Client: A tyrosine sits on a strand of my target, a SLAP domain-containing protein from Lactobacillus crispatus, and a nanobody's CDR2 rests against it. Numbering runs sequentially along each chain, with no antibody scheme.

The target is: MINGSEETTTVSTQDNTTTEILLTHNAYVYDSEANPIYQNDNKLVLKAGDTIKPLDNGKKYSIKGKLFYKVAKNQFVKVANTVSYYKLAHNSFVYNKHGKAVKKNGKRILLKKNKHISLHSDKVVKIKGKKFYQLKDGSFIKARNVKRIG

The starting nanobody is: QVQLVESGGGLVQAGGSLRLSCAASGATSSISIMTWFRQAPGKEREFVAAVIIAVDYTTYLPSVKGRFTISRDNAKNTVYLQMSSLKPEDTAVYYCGGRDPARDSLRPTYDYWGQGTQVTVSS

A model of the two together, with the target as the first chain:
């Protein structure tokens, strides 16, 4: 019974788990108190274009008001320096800012399951008591239908 | 072994267009990300655009977003960089790099590199 000696890693290879996340900006590495980590008297920095493999199934840690991915023991990288991409877990209608379904030619616009989508931000927006994400085009989709894959 | 060969560079006037190609050969099935970088004289190599192969997801350096498009031809194992509205500051040697995720480290580097192709944008 040596599998997952740190029991928290027993599900690290799930089919919906992203193994790599691309950095879109140079990114300093921080400790659990959000202090920069140094290597040979220089701040440890990861370059845009490189990837990280977040631990804890991509959990986002909040440290001093900013979101981080944990990349190793006591090592964290700001989420703001990473690319994020998403897909639909279910067929999904598209809504306007008032929570009404958007129509084209009299029919509600339906986006298919597994379609990759681009969010305006990863913040949930509540409209008439229901949770949404805003898409880059300004429309909205129900949050329960969105799965992060990167 | 994977070999990457860039082509398509050249001299072009500002506002013009070029299409760069990065042809990959060899054991390419393990490559997860193909990326264009560029390096101008006296400057560090910088990220330009990437495609994440498994999901065909693309991302760009902010200063080129809207002007450059990265794409891939699966049948030819070739990645393209379509450049338009070129500016003198885009002048650089452009490299493609390939990422093999078998290198599981905090600071992964690109495992395969091409020789580079020169792009020169005159004003």
């Amino acid at each position: 019974m040596i599998n997952g000696s740190e029991e928290t890693t027993t599900v690290s290879t799930q089919d919906n788990t992203t193994t790599e996340i691309l950095l879109t900006h140079n990114a300093y590495v921080y400790d659990s108190e959000a202090n920069p980590i140094y290597q040979n008297d220089n701040k440890l920095v990861l370059k845009a274009g490189d990837t990280i493999k977040p631990l804890d199934n991509g959990k986002k840690y909040s440290i001093k008001g900013k979101l981080f991915y944990k990349v190793a023991k006591n090592q964290f990288v700001k989420v703001a320096n990473t690319v994020s991409y998403y897909k639909l877990a279910h067929n999904s209608f598209v809504y306007n800012k008032h929570g009404k379904a958007v129509k084209k030619n009299g029919k509600r616009i339906l986006l298919k399951k597994n379609k990759h989508i681009s969010l305006h931000s990863d913040k949930v927006v509540k409209i008439k008591g229901k949770k949404f994400y805003q898409l880059k085009d300004g429309s909205f989709i129900k949050a329960r239908n969105v799965k992060r894959i990167g | 072994q994977v070999q990457l060969v860039e082509s398509g560079g050249g001299l072009v006037q500002a506002g013009g267009s070029l299409r760069l190609s990065c042809a990959a050969s060899g054991a390419t099935s393990s490559i997860s990300i193909m990326t264009w970088f560029r390096q101008a004289p006296g400057k560090e190599r910088e990220f330009v655009a990437a495609v994440i192969i498994a999901v065909d997801y693309t991302t760009y350096l902010p200063s080129v977003k809207g002007r450059f498009t990265i794409s891939r031809d699966n049948a030819k194992n070739t990645v393209y960089l379509q450049m338009s509205s070129l500016k003198p500051e885009d002048t650089a040697v452009y490299y493609c790099g390939g990422r093999d995720p078998a290198r599981d480290s905090l600071r992964p580097t690109y495992d395969y590199w091409g020789q580079g192709t020169q792009v020169t944008v005159s004003s």

How do they meet?

Consultant: All the structures and effects we discuss are computed, so treat them as plausible predictions that no measurement has confirmed. That tyrosine is Y85, and CDR2 also reaches the target's V83 and H116. CDR3 forms salt bridges with target E20 and K53. In the binder's framework, E44 pairs with target K47, while F47 covers target A48 and G49.

Client: Binder I52 rests on target Y85, and binder Y57 on target V83. What does I52R/Y57P do?

Consultant: Predicted affinity falls relative to the start. The design has no reliable placement, so its new contacts are unknown. A charge in a nonpolar contact or a proline constraining CDR2 could each be responsible.

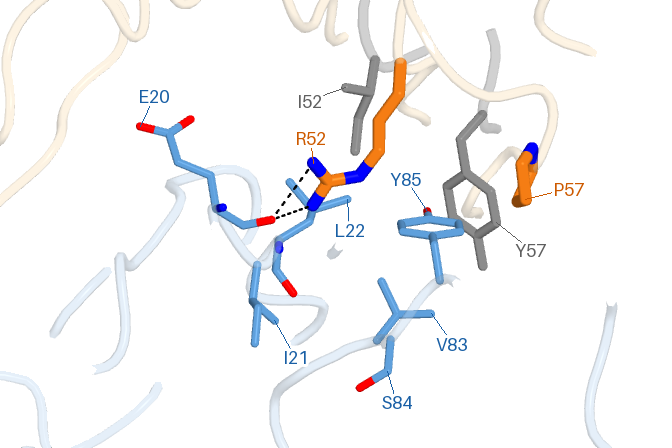
I52R/Y57P is shown near target L22, V83 and Y85, with old side chains gray, new ones orange and target residues blue. The close-ups each come from a single predicted structure, whose polar contacts are dashed; the text counts only contacts that most of the models share.

Client: In CDR3, P101 makes a backbone hydrogen bond to target K53, D104 forms a salt bridge with that lysine, and L106 touches target V71. How about P101Y/D104S/L106I?

Consultant: It is expected to hurt, and no clear binding arrangement emerges. Serine cannot keep the salt bridge, which may matter, but the three replacements cannot be separated.

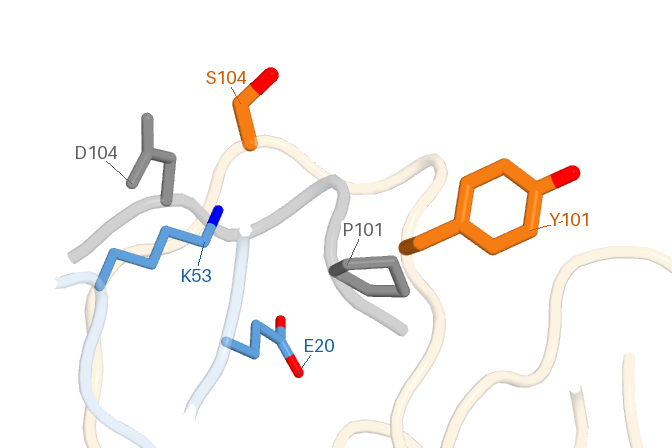
P101Y and D104S are overlaid on the earlier pose beside target E20 and K53.

Client: And I33V/Y57R/D104G? I33 in CDR1 grazes target E20, L22 and T51, while the other two meet target V83 and K53.

Consultant: This also lowers predicted affinity, leaving the binder's position uncertain. Giving up an aromatic contact and a salt bridge together is a plausible cause.

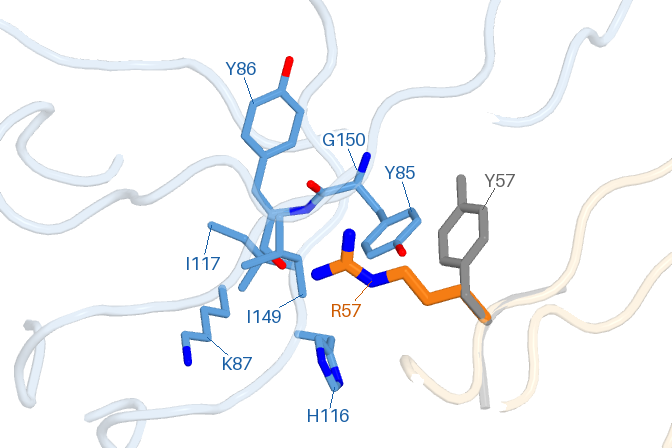
Y57R is overlaid on the earlier pose near target Y85, H116 and I117.

Client: What about I52S alone, at the binder position resting on target Y85?

Consultant: Predicted affinity falls, so the start remains the running best. There is no dependable pose to inspect, but a small polar serine probably cannot supply isoleucine's hydrophobic packing. A need for nonpolar bulk would fit the arginine design too.

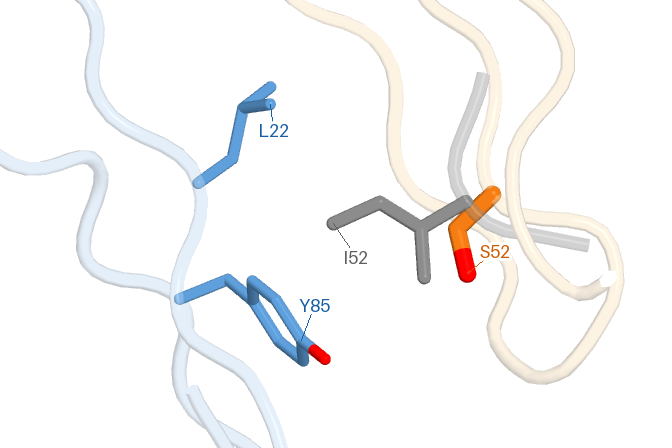
I52S is overlaid on the earlier pose with target L22 and Y85.

Client: Binder A54 has no stable contact, V55 lies against target Y85 and H116, and T59 brushes target L22 and T24. How does A54T/V55F/T59A fare?

Consultant: Predicted affinity rises sharply, and this becomes the running best. F55 keeps both of valine's partners and adds a backbone hydrogen bond to target S118. T54 has no lasting contact, and A59 only skims the surface. The pose shifts, bringing binder F47 and I52 onto target L22 and binder Y57 onto target S84. More bulk at 55 and less at 59 may let the binder settle better, though no single replacement can take the credit.

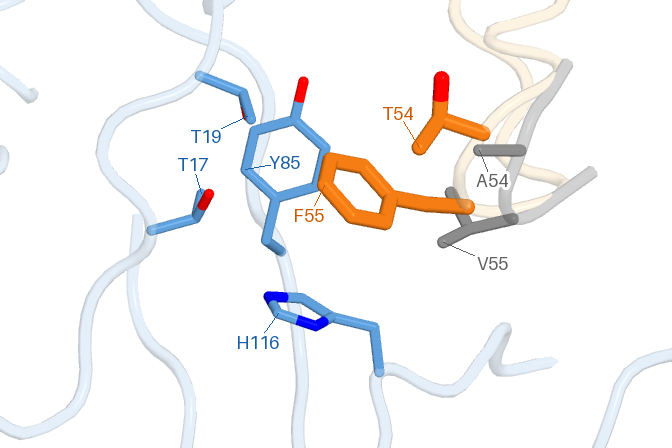
V55F and A54T appear near target T19, Y85 and H116, with the old binder overlaid on the new pose.

Client: Binder A59 lightly touches target L22, T24 and V83. What happens with A59P?

Consultant: It is expected to hurt badly. Proline packs against target L22 and V83, and CDR3 gains some packing, while binder Y57 loses target S84. Those contacts don't explain so large a drop. Proline may strain the backbone or crowd a tight spot.

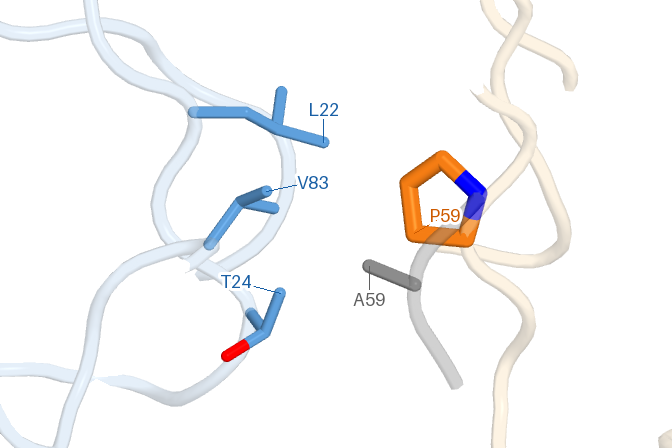
A59P is shown with target L22, T24 and V83.

Client: In CDR3, T109 sits against target D50 and T51, hydrogen bonding to D50 and the T51 backbone. What does T109L give?

Consultant: Lower predicted affinity. Leucine only grazes D50, and binder Y57 again loses target S84. The likely cost is threonine's hydroxyl, which suits these polar partners as a hydrocarbon cannot.

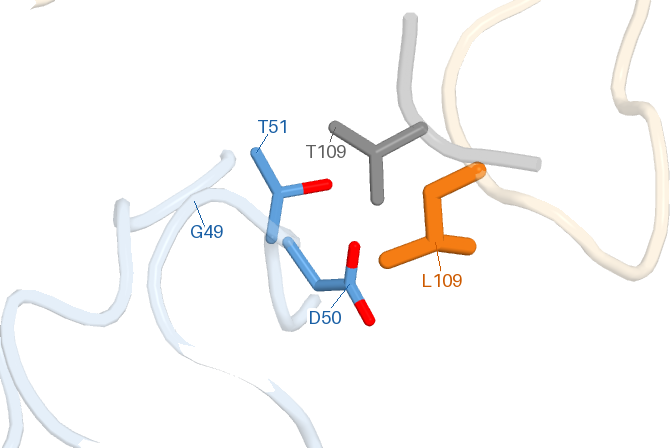
T109L is shown beside target G49, D50 and T51.

Client: Binder A50 just reaches target L22, and Y57 now lies across target V83, S84 and Y85. What about A50Q/Y57N?

Consultant: Predicted affinity falls steeply, with no trustworthy pose. Glutamine may be too large and polar beside L22, although the asparagine could contribute as well.

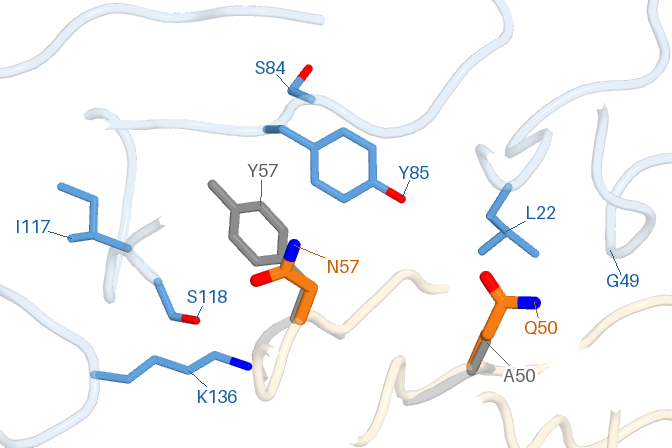
A50Q/Y57N is overlaid on the earlier pose near target L22, S84 and Y85.

Client: Returning to binder T109 and its hydrogen bonds with target D50 and T51, how does T109K do?

Consultant: That replacement is expected to hurt. Despite the nearby aspartate, lysine finds no stable partner. Binder P108 picks up target T51, while binder Y57 loses target S84. Together with the leucine result, this suggests that a short, well-placed hydrogen-bonding group matters more here than opposite charge.

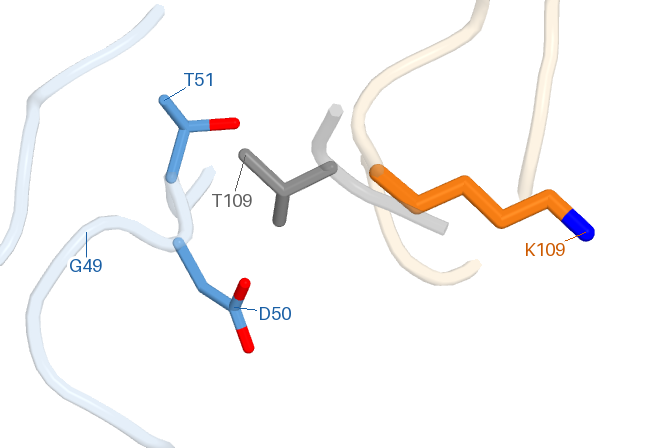
T109K is shown beside target G49, D50 and T51.

Client: Binder F55 contacts target Y85, H116 and S118, whereas R103 and L106 currently have no steady partners. What comes of F55P/R103N/L106G?

Consultant: Predicted affinity is about level, and the running best stays. P55 keeps only target Y85, and binder F47 loses target L22. N103 and G106 remain unengaged. The lost contacts don't account for a level result, but the aromatic ring at 55 seems dispensable, at least in this combination.

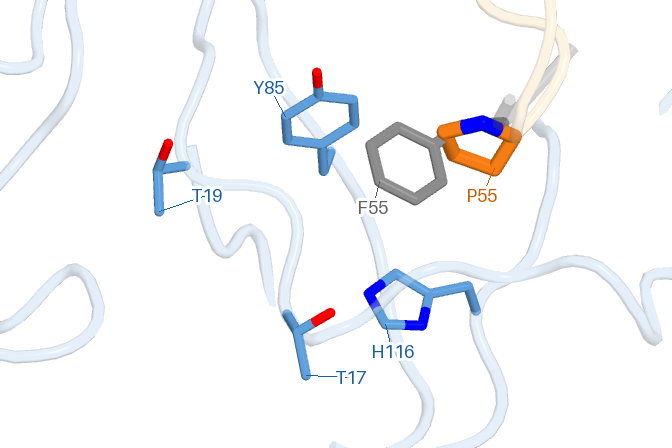
F55P is shown near target T19, Y85 and H116.

Client: What about Y57A alone, where the binder's tyrosine spans target V83, S84 and Y85?

Consultant: It is expected to help, and it joins the running best. Alanine keeps just Y85, and binder I52 gives up a contact with target V83. Lost packing doesn't explain a gain, so perhaps the large ring fits awkwardly in this pose. The earlier replacements at 57 all come with other edits, so they don't show that tyrosine is needed.

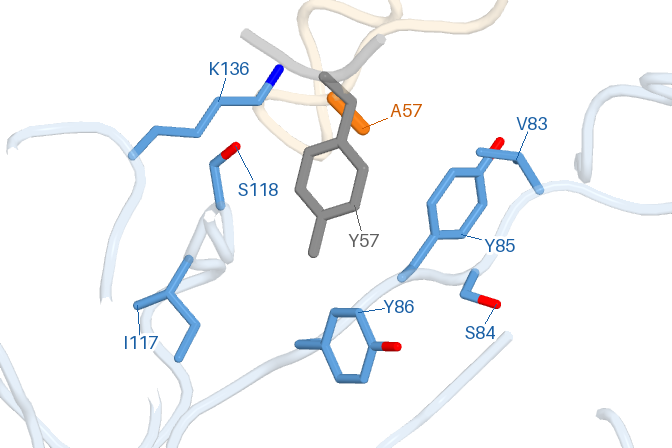
Y57A is shown with target V83, S84, Y85 and S118.

Client: Binder D56 has a backbone hydrogen bond to target S118, and A57 touches target Y85. How does D56Q/A57L compare?

Consultant: There is a large fall in predicted affinity. The pose moves and Q56 holds no steady contact, although L57 still meets Y85 and binder I52 regains target V83. Losing the hydrogen bond, restoring bulk at 57, or both could be the cause.

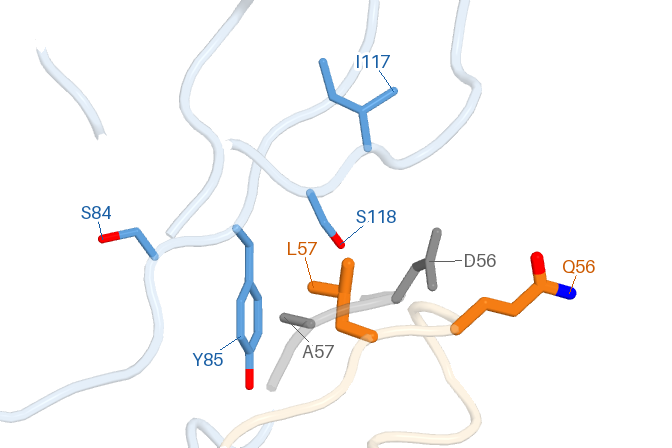
D56Q/A57L is shown near target S84, Y85, I117 and S118.

Client: In the running best, T54 makes a backbone hydrogen bond to target H116. And T54N?

Consultant: Predicted affinity hardly moves, so threonine stays. Asparagine keeps the same bond, and binder T109 gains a hydrogen bond to target D50 that is absent from the current running best. A contact made through the backbone probably depends little on which of these side chains is present.

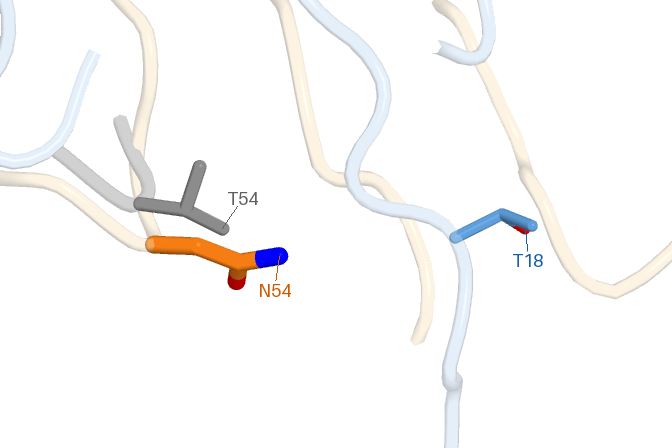
T54N is shown beside target T18.

Client: Binder A59 now skims target L22 and T24. What does A59L do?

Consultant: It is expected to hurt greatly, and the binder can no longer be placed with confidence. Taken with proline, this suggests there is little room at 59. A light contact need not mean a cavity waiting to be filled.

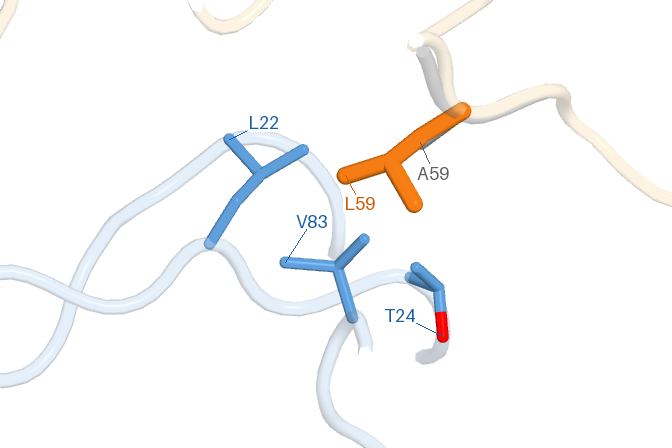
A59L is overlaid on the earlier pose with target L22, T24 and V83.

Client: And A50E, where the binder's alanine lightly meets target L22?

Consultant: Predicted affinity falls a long way, and the pose is unresolved. Glutamate would put a larger, charged group against a hydrophobic leucine, probably causing crowding and a cost for shedding water. The glutamine design is consistent with that reading.

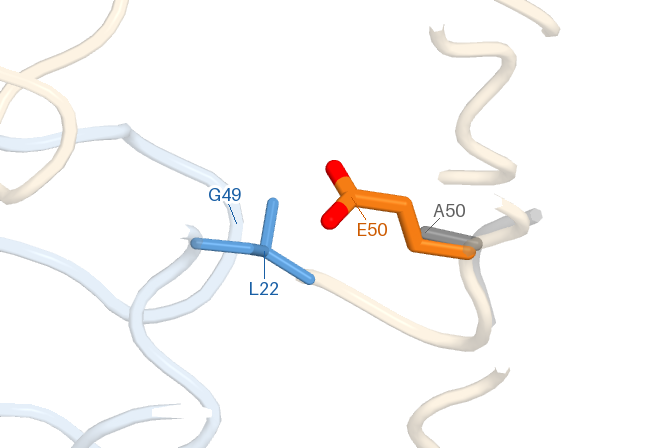
A50E is overlaid on the earlier pose beside target L22 and G49.

Client: Binder F55 now rests on target Y85, H116 and I149, while D111 has no stable contact. What about F55L/D111N?

Consultant: Predicted affinity rises, and both replacements enter the running best. L55 packs against target T19, Y85 and H116, while N111 stays unengaged. Binder D56 trades its backbone hydrogen bond to target S118 for packing on H116, and binder L106 reaches E20 and I52 of the target. Leucine may fit this surface better than a rigid ring, but removing the charge at 111 could also act indirectly.

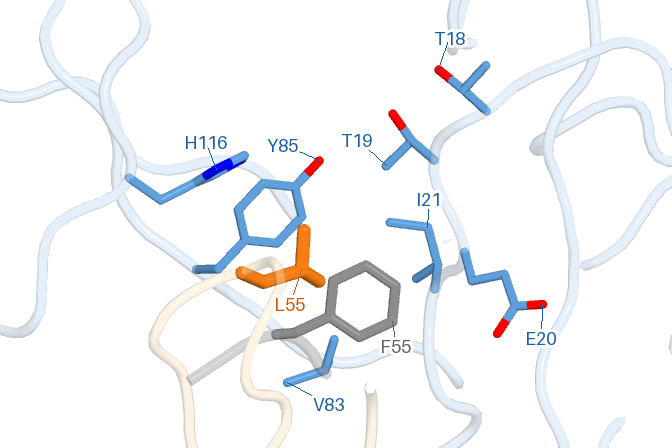
F55L is shown among target T19, E20, Y85 and H116.

Client: Binder L55 has those three partners, P101 grazes target E20, and Y110 lies on target G49 and hydrogen bonds to its backbone. How does L55R/P101E/Y110V fare?

Consultant: The combination is expected to hurt severely, and it yields no reliable pose. Arginine brings charge to a packing site, glutamate may repel E20, and valine lacks tyrosine's reach and hydroxyl. Any of these could contribute.

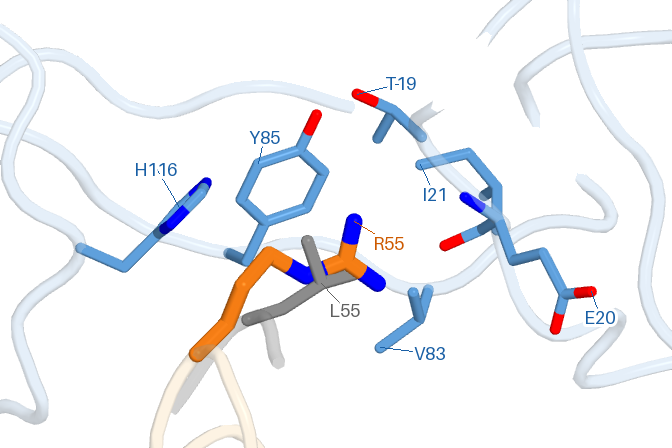
L55R is overlaid on the earlier pose near target T19, Y85 and H116.

Client: Which design comes out best overall?

Consultant: The one carrying A54T/V55L/Y57A/T59A/D111N relative to the start. Its predicted affinity is far higher, and its interface is modelled with confidence.

Its sequence is: QVQLVESGGGLVQAGGSLRLSCAASGATSSISIMTWFRQAPGKEREFVAAVIITLDATAYLPSVKGRFTISRDNAKNTVYLQMSSLKPEDTAVYYCGGRDPARDSLRPTYNYWGQGTQVTVSS

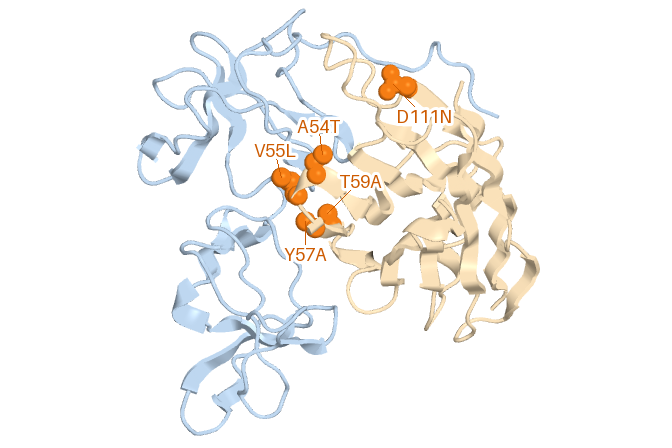
The whole final complex shows the target in pale blue and the binder in pale orange, with side chains that differ from the start as orange spheres.

Client: So what does this target want from a binder?

Consultant: The predictions favor a nonpolar cover for target L22, supplied by binder I33, F47, A50 and I52. They favor hydrophobic bulk at 52 and small side chains at 50, 57 and 59. Against target Y85 and H116, they favor a nonpolar residue such as leucine at binder position 55, although that position never changes alone. Beside it, binder T54 makes a backbone hydrogen bond to H116, and in the final model binder D56 lies along target H116 to S118, hydrogen bonding to the S118 backbone.

On the polar side, they favor threonine at binder position 109 for hydrogen bonding to target D50. The final model also has binder Y110 bonding to the backbone of target G49, and salt bridges from binder E44, R99 and R107 to target K47, E20 and D50, respectively, though no design isolates their value.

The predictions argue against long polar or charged side chains at binder position 50, serine at 52, proline or leucine at 59, and leucine or lysine at 109. They also caution against adding bulk just to gain contacts, since at 57 the smaller side chain touches less and is expected to bind better.